Client: The target is the addiction module toxin RelE from Coriobacteriia, the toxin half of a toxin-antitoxin pair.

Its sequence is: MYEVVFYERANGRAPAQEFLDSLPIRLREKTLRSLMLLQELGPQLRGEETEHIRDGLFELRTKFGSDITRVFYFFFVGQKIVVTGGFIKKSQKTPRREIERALRCKRDWEEAHCEDA

The starting design, a 64-residue minibinder, is: SVPEMFDKLSDEEKKIAIDSAAALVRGEESFDDAIKRVPEKVREYLEKQGKGGFYILFGQAFAQ

Predicted complex (target, then binder):
């Protein structure tokens, strides 16, 4: 079984938690349920709920009404799923800026935990 | 970890922990109030994990 963990910056802030805190309650609840499905299935999660973006970065999608959350994550040693953050869809394509931000979080995590790898 | 800690709880303790996490996730309770009513077995751990620990605990309810 995999374990979901939230990436934290050096100052202790967790962008994924802040994103979840920003959501309307129903969307927050549904996004958390999607994260639990990801935790249960790990790499076996398939379908329109997830997509490999690039460089090992994945996107988890949650729909509620007309709203779509997109949560970025990657797999790490020790059966961890590291969640870097998320955003609410404002266009059909995921903005390049959001992907690059998530990849910086991934690199930061990997550098901070290189001995675990 | 949150899943391991959760598995050590009795059925009654699990219900209390889940209800506390749900209230926090829904914005019905503050973290300080939610932490006061969780079973003592898990209180110190959740204090260290912060609000994120409650978010994972809430998701754990769907694994049951």
């Amino acid at each position: 079984m995999y374990e979901v963990v939230f990436y934290e910056r050096a100052n202790g802030r967790a962008p994924a938690q802040e994103f979840l805190d920003s959501l309307p309650i129903r969307l927050r609840e549904k996004t958390l349920r999607s994260l639990m499905l990801l935790q249960e299935l790990g790499p076996q999660l398939r379908g329109e709920e997830t997509e490999h973006i690039r460089d090992g970065l994945f996107e988890l999608r949650t729909k509620f009404g007309s709203d779509i959350t997109r949560v970025f994550y990657f797999f790490f040693v020790g059966q961890k799923i590291v969640v870097t953050g998320g955003f609410i869809k404002k266009s059909q394509k995921t903005p390049r800026r959001e992907i690059e931000r998530a990849l910086r979080c991934k690199r930061d995590w990997e550098e901070a935990h290189c001995e675990d790898a | 970890s949150v899943p391991e800690m959760f598995d050590k709880l009795s059925d009654e303790e699990k219900k209390i922990a889940i209800d506390s996490a749900a209230a926090l996730v829904r914005g019905e309770e503050s973290f300080d109030d939610a932490i006061k009513r969780v079973p003592e077995k898990v209180r110190e751990y959740l204090e260290k994990q912060g609000k994120g620990g409650f978010y994972i605990l809430f998701g754990q309810a769907f694994a049951q």

Where does it sit?

Consultant: On a helical face of the target and the strand beside it, where hydrophobic F6, L20 and L32 lie among charged D21, R28, E29 and R33. The binder meets them mainly with helix 5 and the end of helix 2. All structures and binding effects here are model predictions, not experimental findings.

Client: Each step edits the working design, meaning the best binder so far. Any binding benefit from Y55F?

Consultant: None, it's a predicted liability. Y55, in binder helix 5, rests against the target's F6, Q17, L20 and L32 and hydrogen-bonds to its D21. Phenylalanine keeps the ring but lacks the hydroxyl, and the variant has no reliable placement. That suggests the bond to D21 matters, so tyrosine stays.

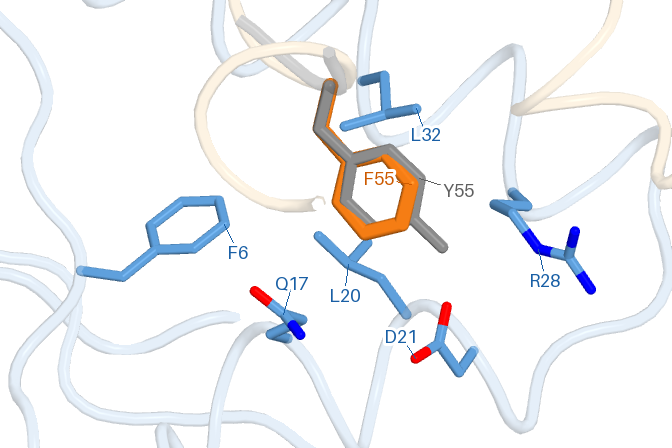
Y55F near target L20, D21 and L32, with the old side chain gray, the new one orange and target residues blue. Here and below, any dashes link polar atoms that lie close in one sampled model; the text goes by what most predictions agree on, which may be fewer bonds.

Client: Is R26A bad news for binding?

Consultant: Yes, predicted binding is weaker. R26, in binder helix 2, lies against the target's I25 and forms a salt bridge with its E29. Alanine has neither the reach nor the charge, which probably explains the loss, though its own position is uncertain.

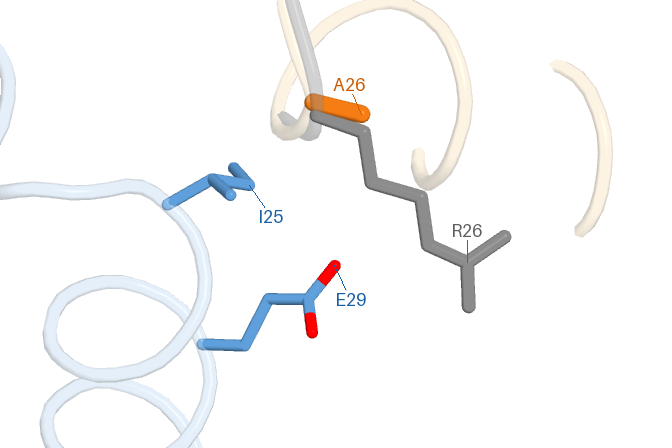
R26A beside target I25 and E29.

Client: Is F58K+F62Y neutral as far as binding goes?

Consultant: No, it's predicted to be highly detrimental. In binder helix 5, F58 covers the target's E29 and L32, and F62 leans on its R33. The edits make both positions more polar, and no dependable complex emerges. A charge beside leucine may be costly, but this step can't separate the two edits.

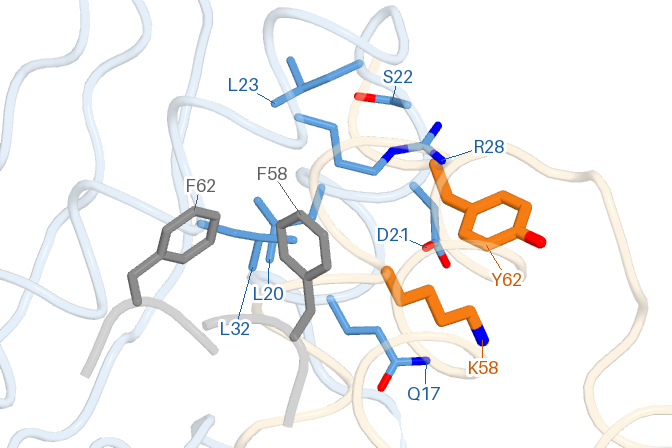
F58K+F62Y laid onto the earlier design's pose, with target L20, D21, R28 and L32.

Client: Would R26I+F62Y make the binder better?

Consultant: Probably not; it looks worse in the prediction. Isoleucine can't replace the salt bridge to target E29, and tyrosine adds a hydroxyl to the ring that meets target R33. The new contacts are unclear, and either edit could be responsible. The starting sequence remains the working design.

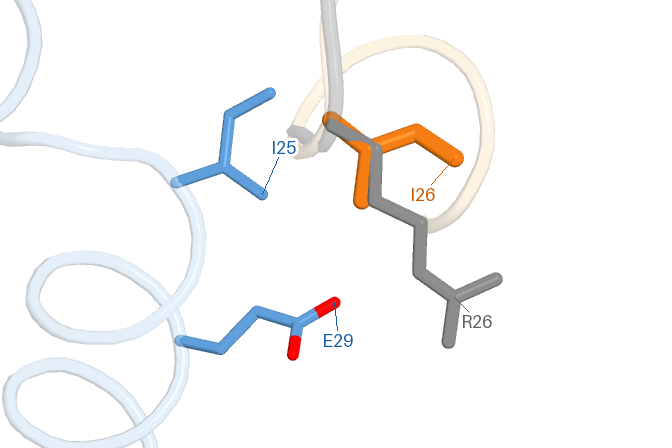
R26I beside target I25 and E29.

Client: Assess whether G27E damages binding to the target.

Consultant: It doesn't; predicted binding improves. G27, in the binder loop after helix 2, only grazes the target's R28. Glutamate forms a salt bridge with that arginine, apparently making use of a charge already within reach. G27E joins the working design.

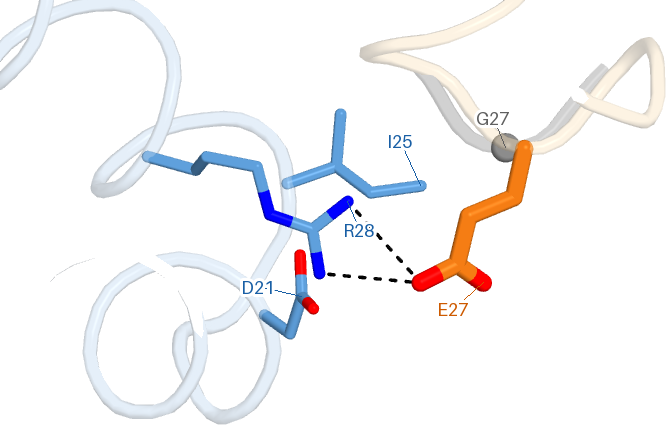
G27E with target D21, I25 and R28.

Client: Does G52Q leave binding intact?

Consultant: Yes, and it's predicted to improve it. G52, in binder helix 5, makes a backbone hydrogen bond to target Q17. Glutamine keeps that bond and adds a side chain against target F6, while binder Y55 trades its contact with F6 for one with target R28. The fuller packing plausibly helps, and G52Q is carried forward.

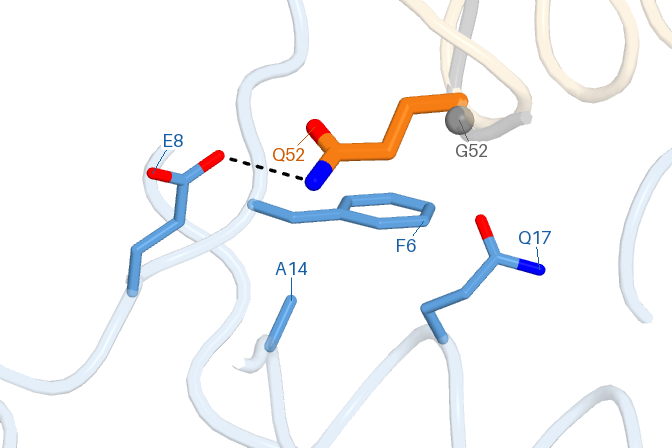
G52Q with target F6, E8, A14 and Q17.

Client: Any binding benefit from Y55K?

Consultant: None, it's a severe predicted liability. The tyrosine now touches the target's Q17, L20, R28 and L32 and still bonds to its D21. Lysine could in principle pair with that aspartate, yet the binder finds no convincing fit. A polar tip without the ring seems insufficient.

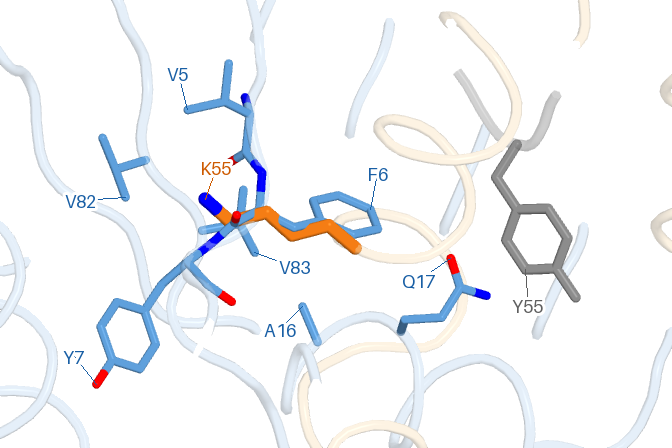
Y55K laid onto the earlier design's pose, with target F6, Y7, A16 and Q17.

Client: Is F58N bad news for binding?

Consultant: Yes, very bad news in the prediction. Asparagine is smaller and more polar than the ring that covers target E29 and L32, and the variant can't be placed with confidence. Hydrophobic bulk is probably needed here, which also fits the step containing F58K.

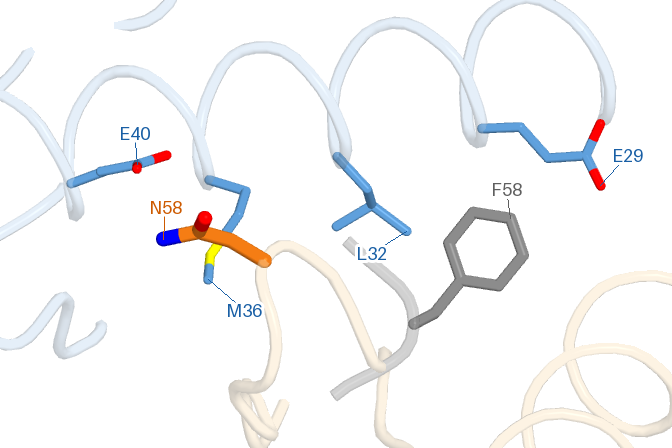
F58N laid onto the earlier design's pose, with target E29, L32, M36 and E40.

Client: Is E27G a neutral edit?

Consultant: No, it's computed to be detrimental. Restoring glycine exchanges the salt bridge with target R28 for a glancing touch. The charge pair evidently still helps with binder Q52 present, so E27 stays.

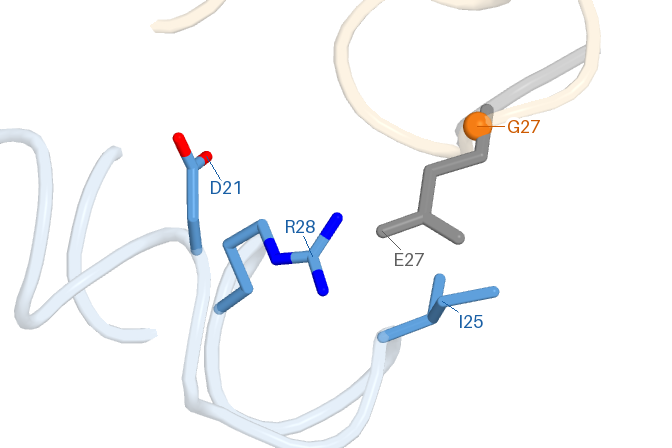
E27G with target D21, I25 and R28.

Client: Would E27L+Y55M+Q60M make the binder better?

Consultant: Probably not; predicted binding looks far worse. Leucine removes the charge facing target R28, and methionine at 55 lacks both the ring and the hydroxyl that bonds to target D21. Q60, in binder helix 5, lies against target M36. With no trustworthy structure and two useful residues removed together, Q60M can't be judged.

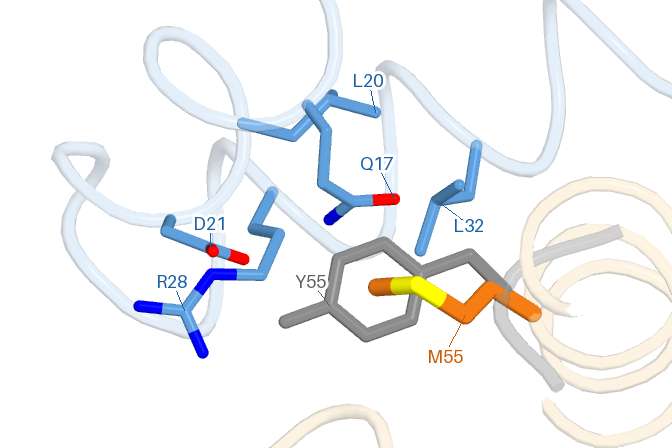
Y55M among target Q17, L20, D21, R28 and L32.

Client: Assess whether F62N damages binding.

Consultant: It does; predicted binding suffers badly. The binder's F62 rests on target R33, whose long side chain offers a packing surface as well as a charge. Short, polar asparagine probably covers it poorly, although where this variant sits is unresolved.

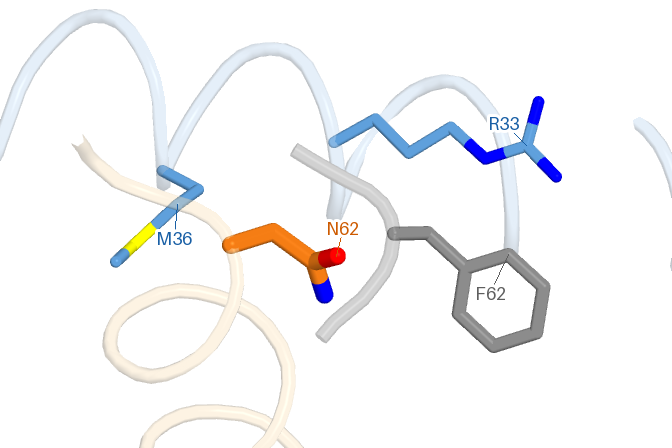
F62N laid onto the earlier design's pose, with target R33 and M36.

Client: Does R26A+G59S+Q60L leave binding intact?

Consultant: No, it impairs modelled binding. In binder helix 5, G59 only brushes the target's L32, R33 and M36, whereas serine bonds to the L32 backbone and presses on M36. But A26 loses the salt bridge to target E29, position 60 leaves M36 and just skims target Q39, and binder I56 loses target F6. R26A hurts on its own, so it is a likely contributor.

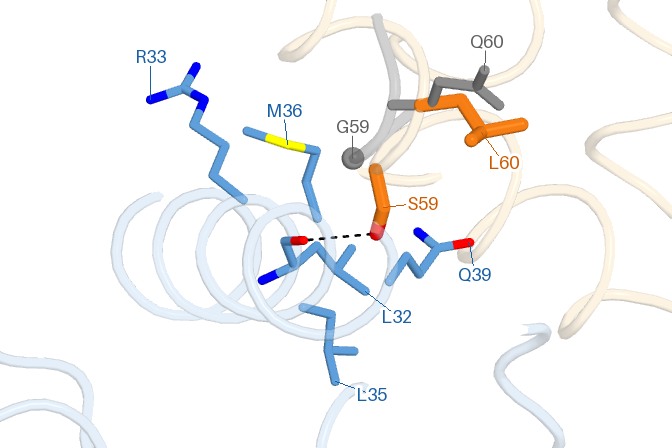
G59S+Q60L with target L32, R33, M36 and Q39.

Client: Any binding benefit from V2L+F62L?

Consultant: Yes, a predicted benefit. Leucine at 62 keeps the packing against target R33, adds a backbone hydrogen bond to it and reaches target E29. Binder A63 gains target L37, while binder S1 and F58 lose target E3 and L32, respectively. Position 2, in helix 1, has no lasting target contact either way, so F62L is the likelier cause, though it isn't isolated. Both edits enter the working design.

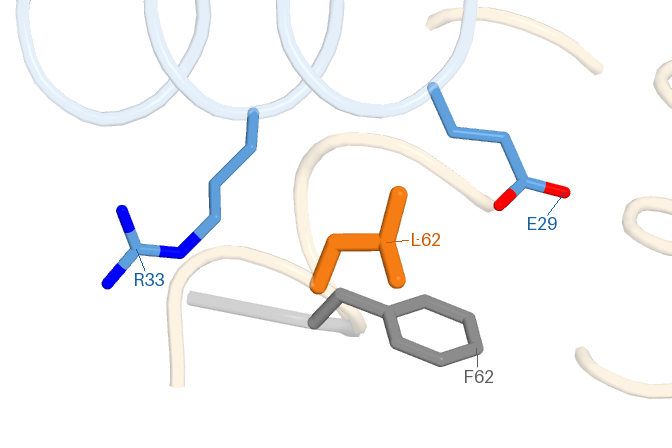
F62L beside target E29 and R33.

Client: Is A22V+Y55L+I56Y bad news for binding?

Consultant: Yes, the expected loss is large. Leucine at 55 can't hydrogen-bond to target D21, and tyrosine at 56 puts a bulky ring where isoleucine meets target F6 and M36. A22, in binder helix 2, makes no consistent target contact. The variant's placement is uncertain and the blame can't be divided, but the result matches the other Y55 replacements.

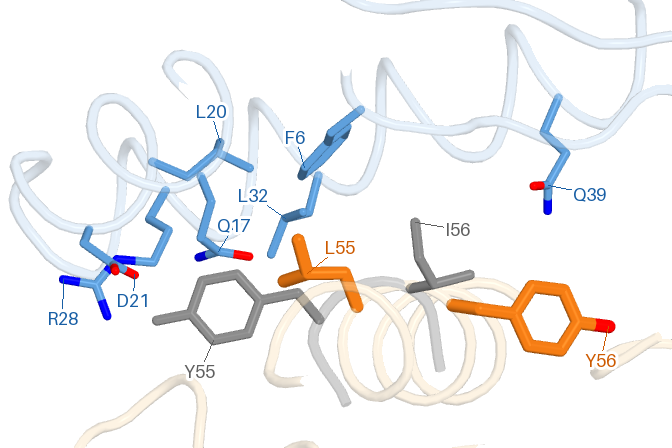
Y55L+I56Y with target F6, L20, D21, L32 and Q39.

Client: Is K51H+Q60F+L62A neutral for binding?

Consultant: No, it's predicted to be strongly detrimental. K51, in binder helix 5, lies along target Q17 and forms a salt bridge with target D21; histidine loses the bridge and hardly reaches Q17. F60 still meets target M36. A62 retains only its packing against target R33, binder A63 loses target L37, and binder R26 comes close to the like-charged R33. New hydrogen bonds from binder Y45 and Q52 to target E3 and E8 apparently can't compensate.

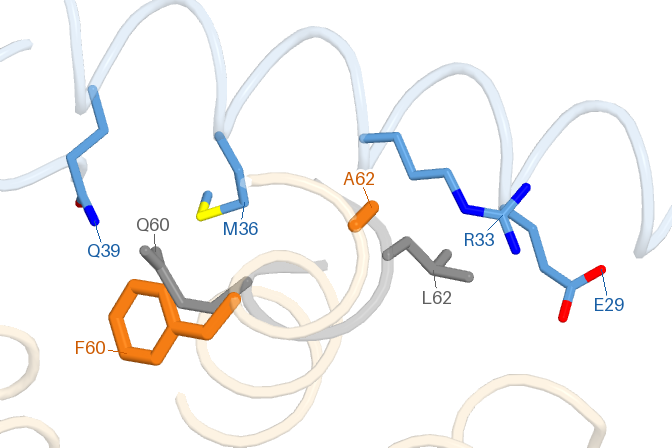
L62A+Q60F with target E29, R33, M36 and Q39.

Client: Would Q49R+I56M+Q60L make the binder better?

Consultant: Probably, yes; predicted binding improves. Q49, in binder helix 4, has no stable partner on the target, but arginine forms a salt bridge with target E3 and bonds to the backbone of target V4. Binder Y45 also bonds to E3. Flexible M56 gives up target F6 for V4 and L35 while keeping M36, which binder L60 touches too. Either the polar links or the packing could explain the gain, and all three edits are kept.

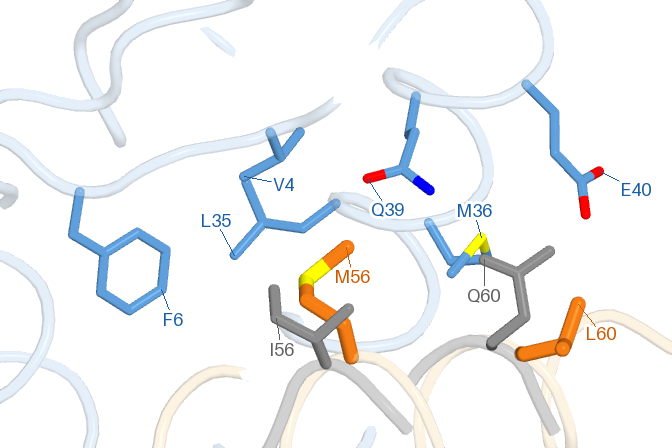
I56M+Q60L with target V4, F6, L35 and M36.

Client: Assess whether L24V+G59A damages binding.

Consultant: It does; predicted binding suffers. Position 24, in binder helix 2, has no steady hold on the target before or after. Alanine at 59 settles against target L32 and M36, which glycine only brushes, and binder Q52 and F58 gain contacts. However, binder M56 loses target L35 and M36, and binder Y45 loses target E3. The added methyl may shift the helix, or L24V may disturb the binder's own packing. Neither is kept.

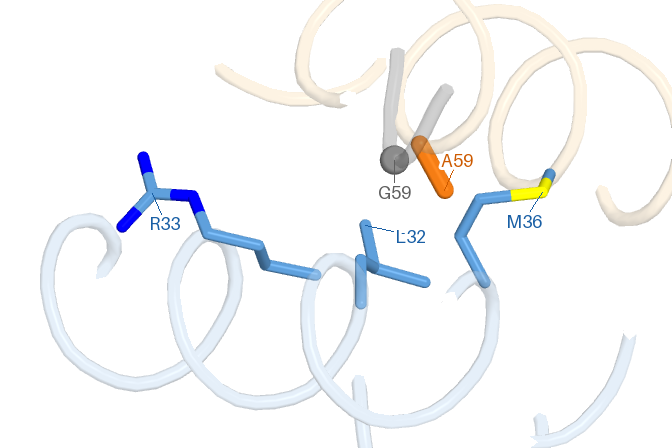
G59A with target L32, R33 and M36.

Client: Which design is best overall?

Consultant: The one carrying V2L+G27E+Q49R+G52Q+I56M+Q60L+F62L. It is predicted to bind far better than the start, with a confidently modelled interface.

Its sequence is: SLPEMFDKLSDEEKKIAIDSAAALVREEESFDDAIKRVPEKVREYLEKRGKQGFYMLFGLALAQ

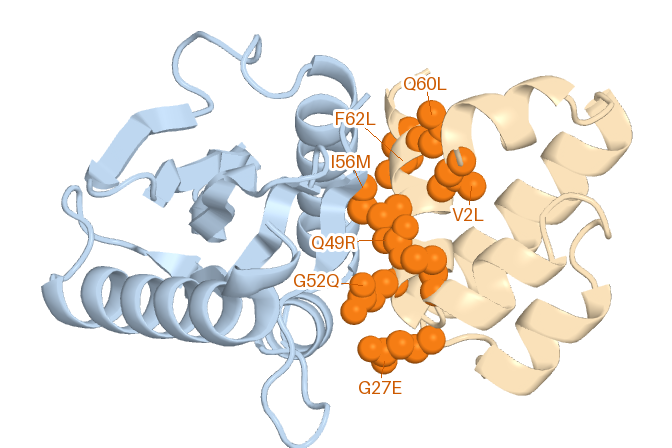
The whole final complex, with the target pale blue, the binder pale orange and side chains that differ from the start as orange spheres.

Client: What does this target want from a binder?

Consultant: The predictions favor a hydrophobic face on helix 5, ringed by matching charges. At its center is tyrosine at 55, with its ring against target L20 and L32 and its hydroxyl at target D21. Around it they favor glutamine at 52 against target F6, phenylalanine at 58 over target E29, and a sizeable hydrophobic residue such as leucine at 62 against target R33. Methionine at 56 and leucine at 60 cover target M36, though their support comes only from combined edits.

At the rim, they favor arginine at 26 for target E29 and glutamate at 27 for target R28, which binder V25 also holds through a backbone hydrogen bond. Less directly, they support arginine at 49 for target E3 and lysine at 51 for target D21.

They disfavor replacing Y55, putting small polar residues at 58 or 62, and removing those salt bridges. Glycine looks the safer choice at 59, although larger residues there appear only alongside other edits. Added contacts seem worth having when the existing anchors stay in place.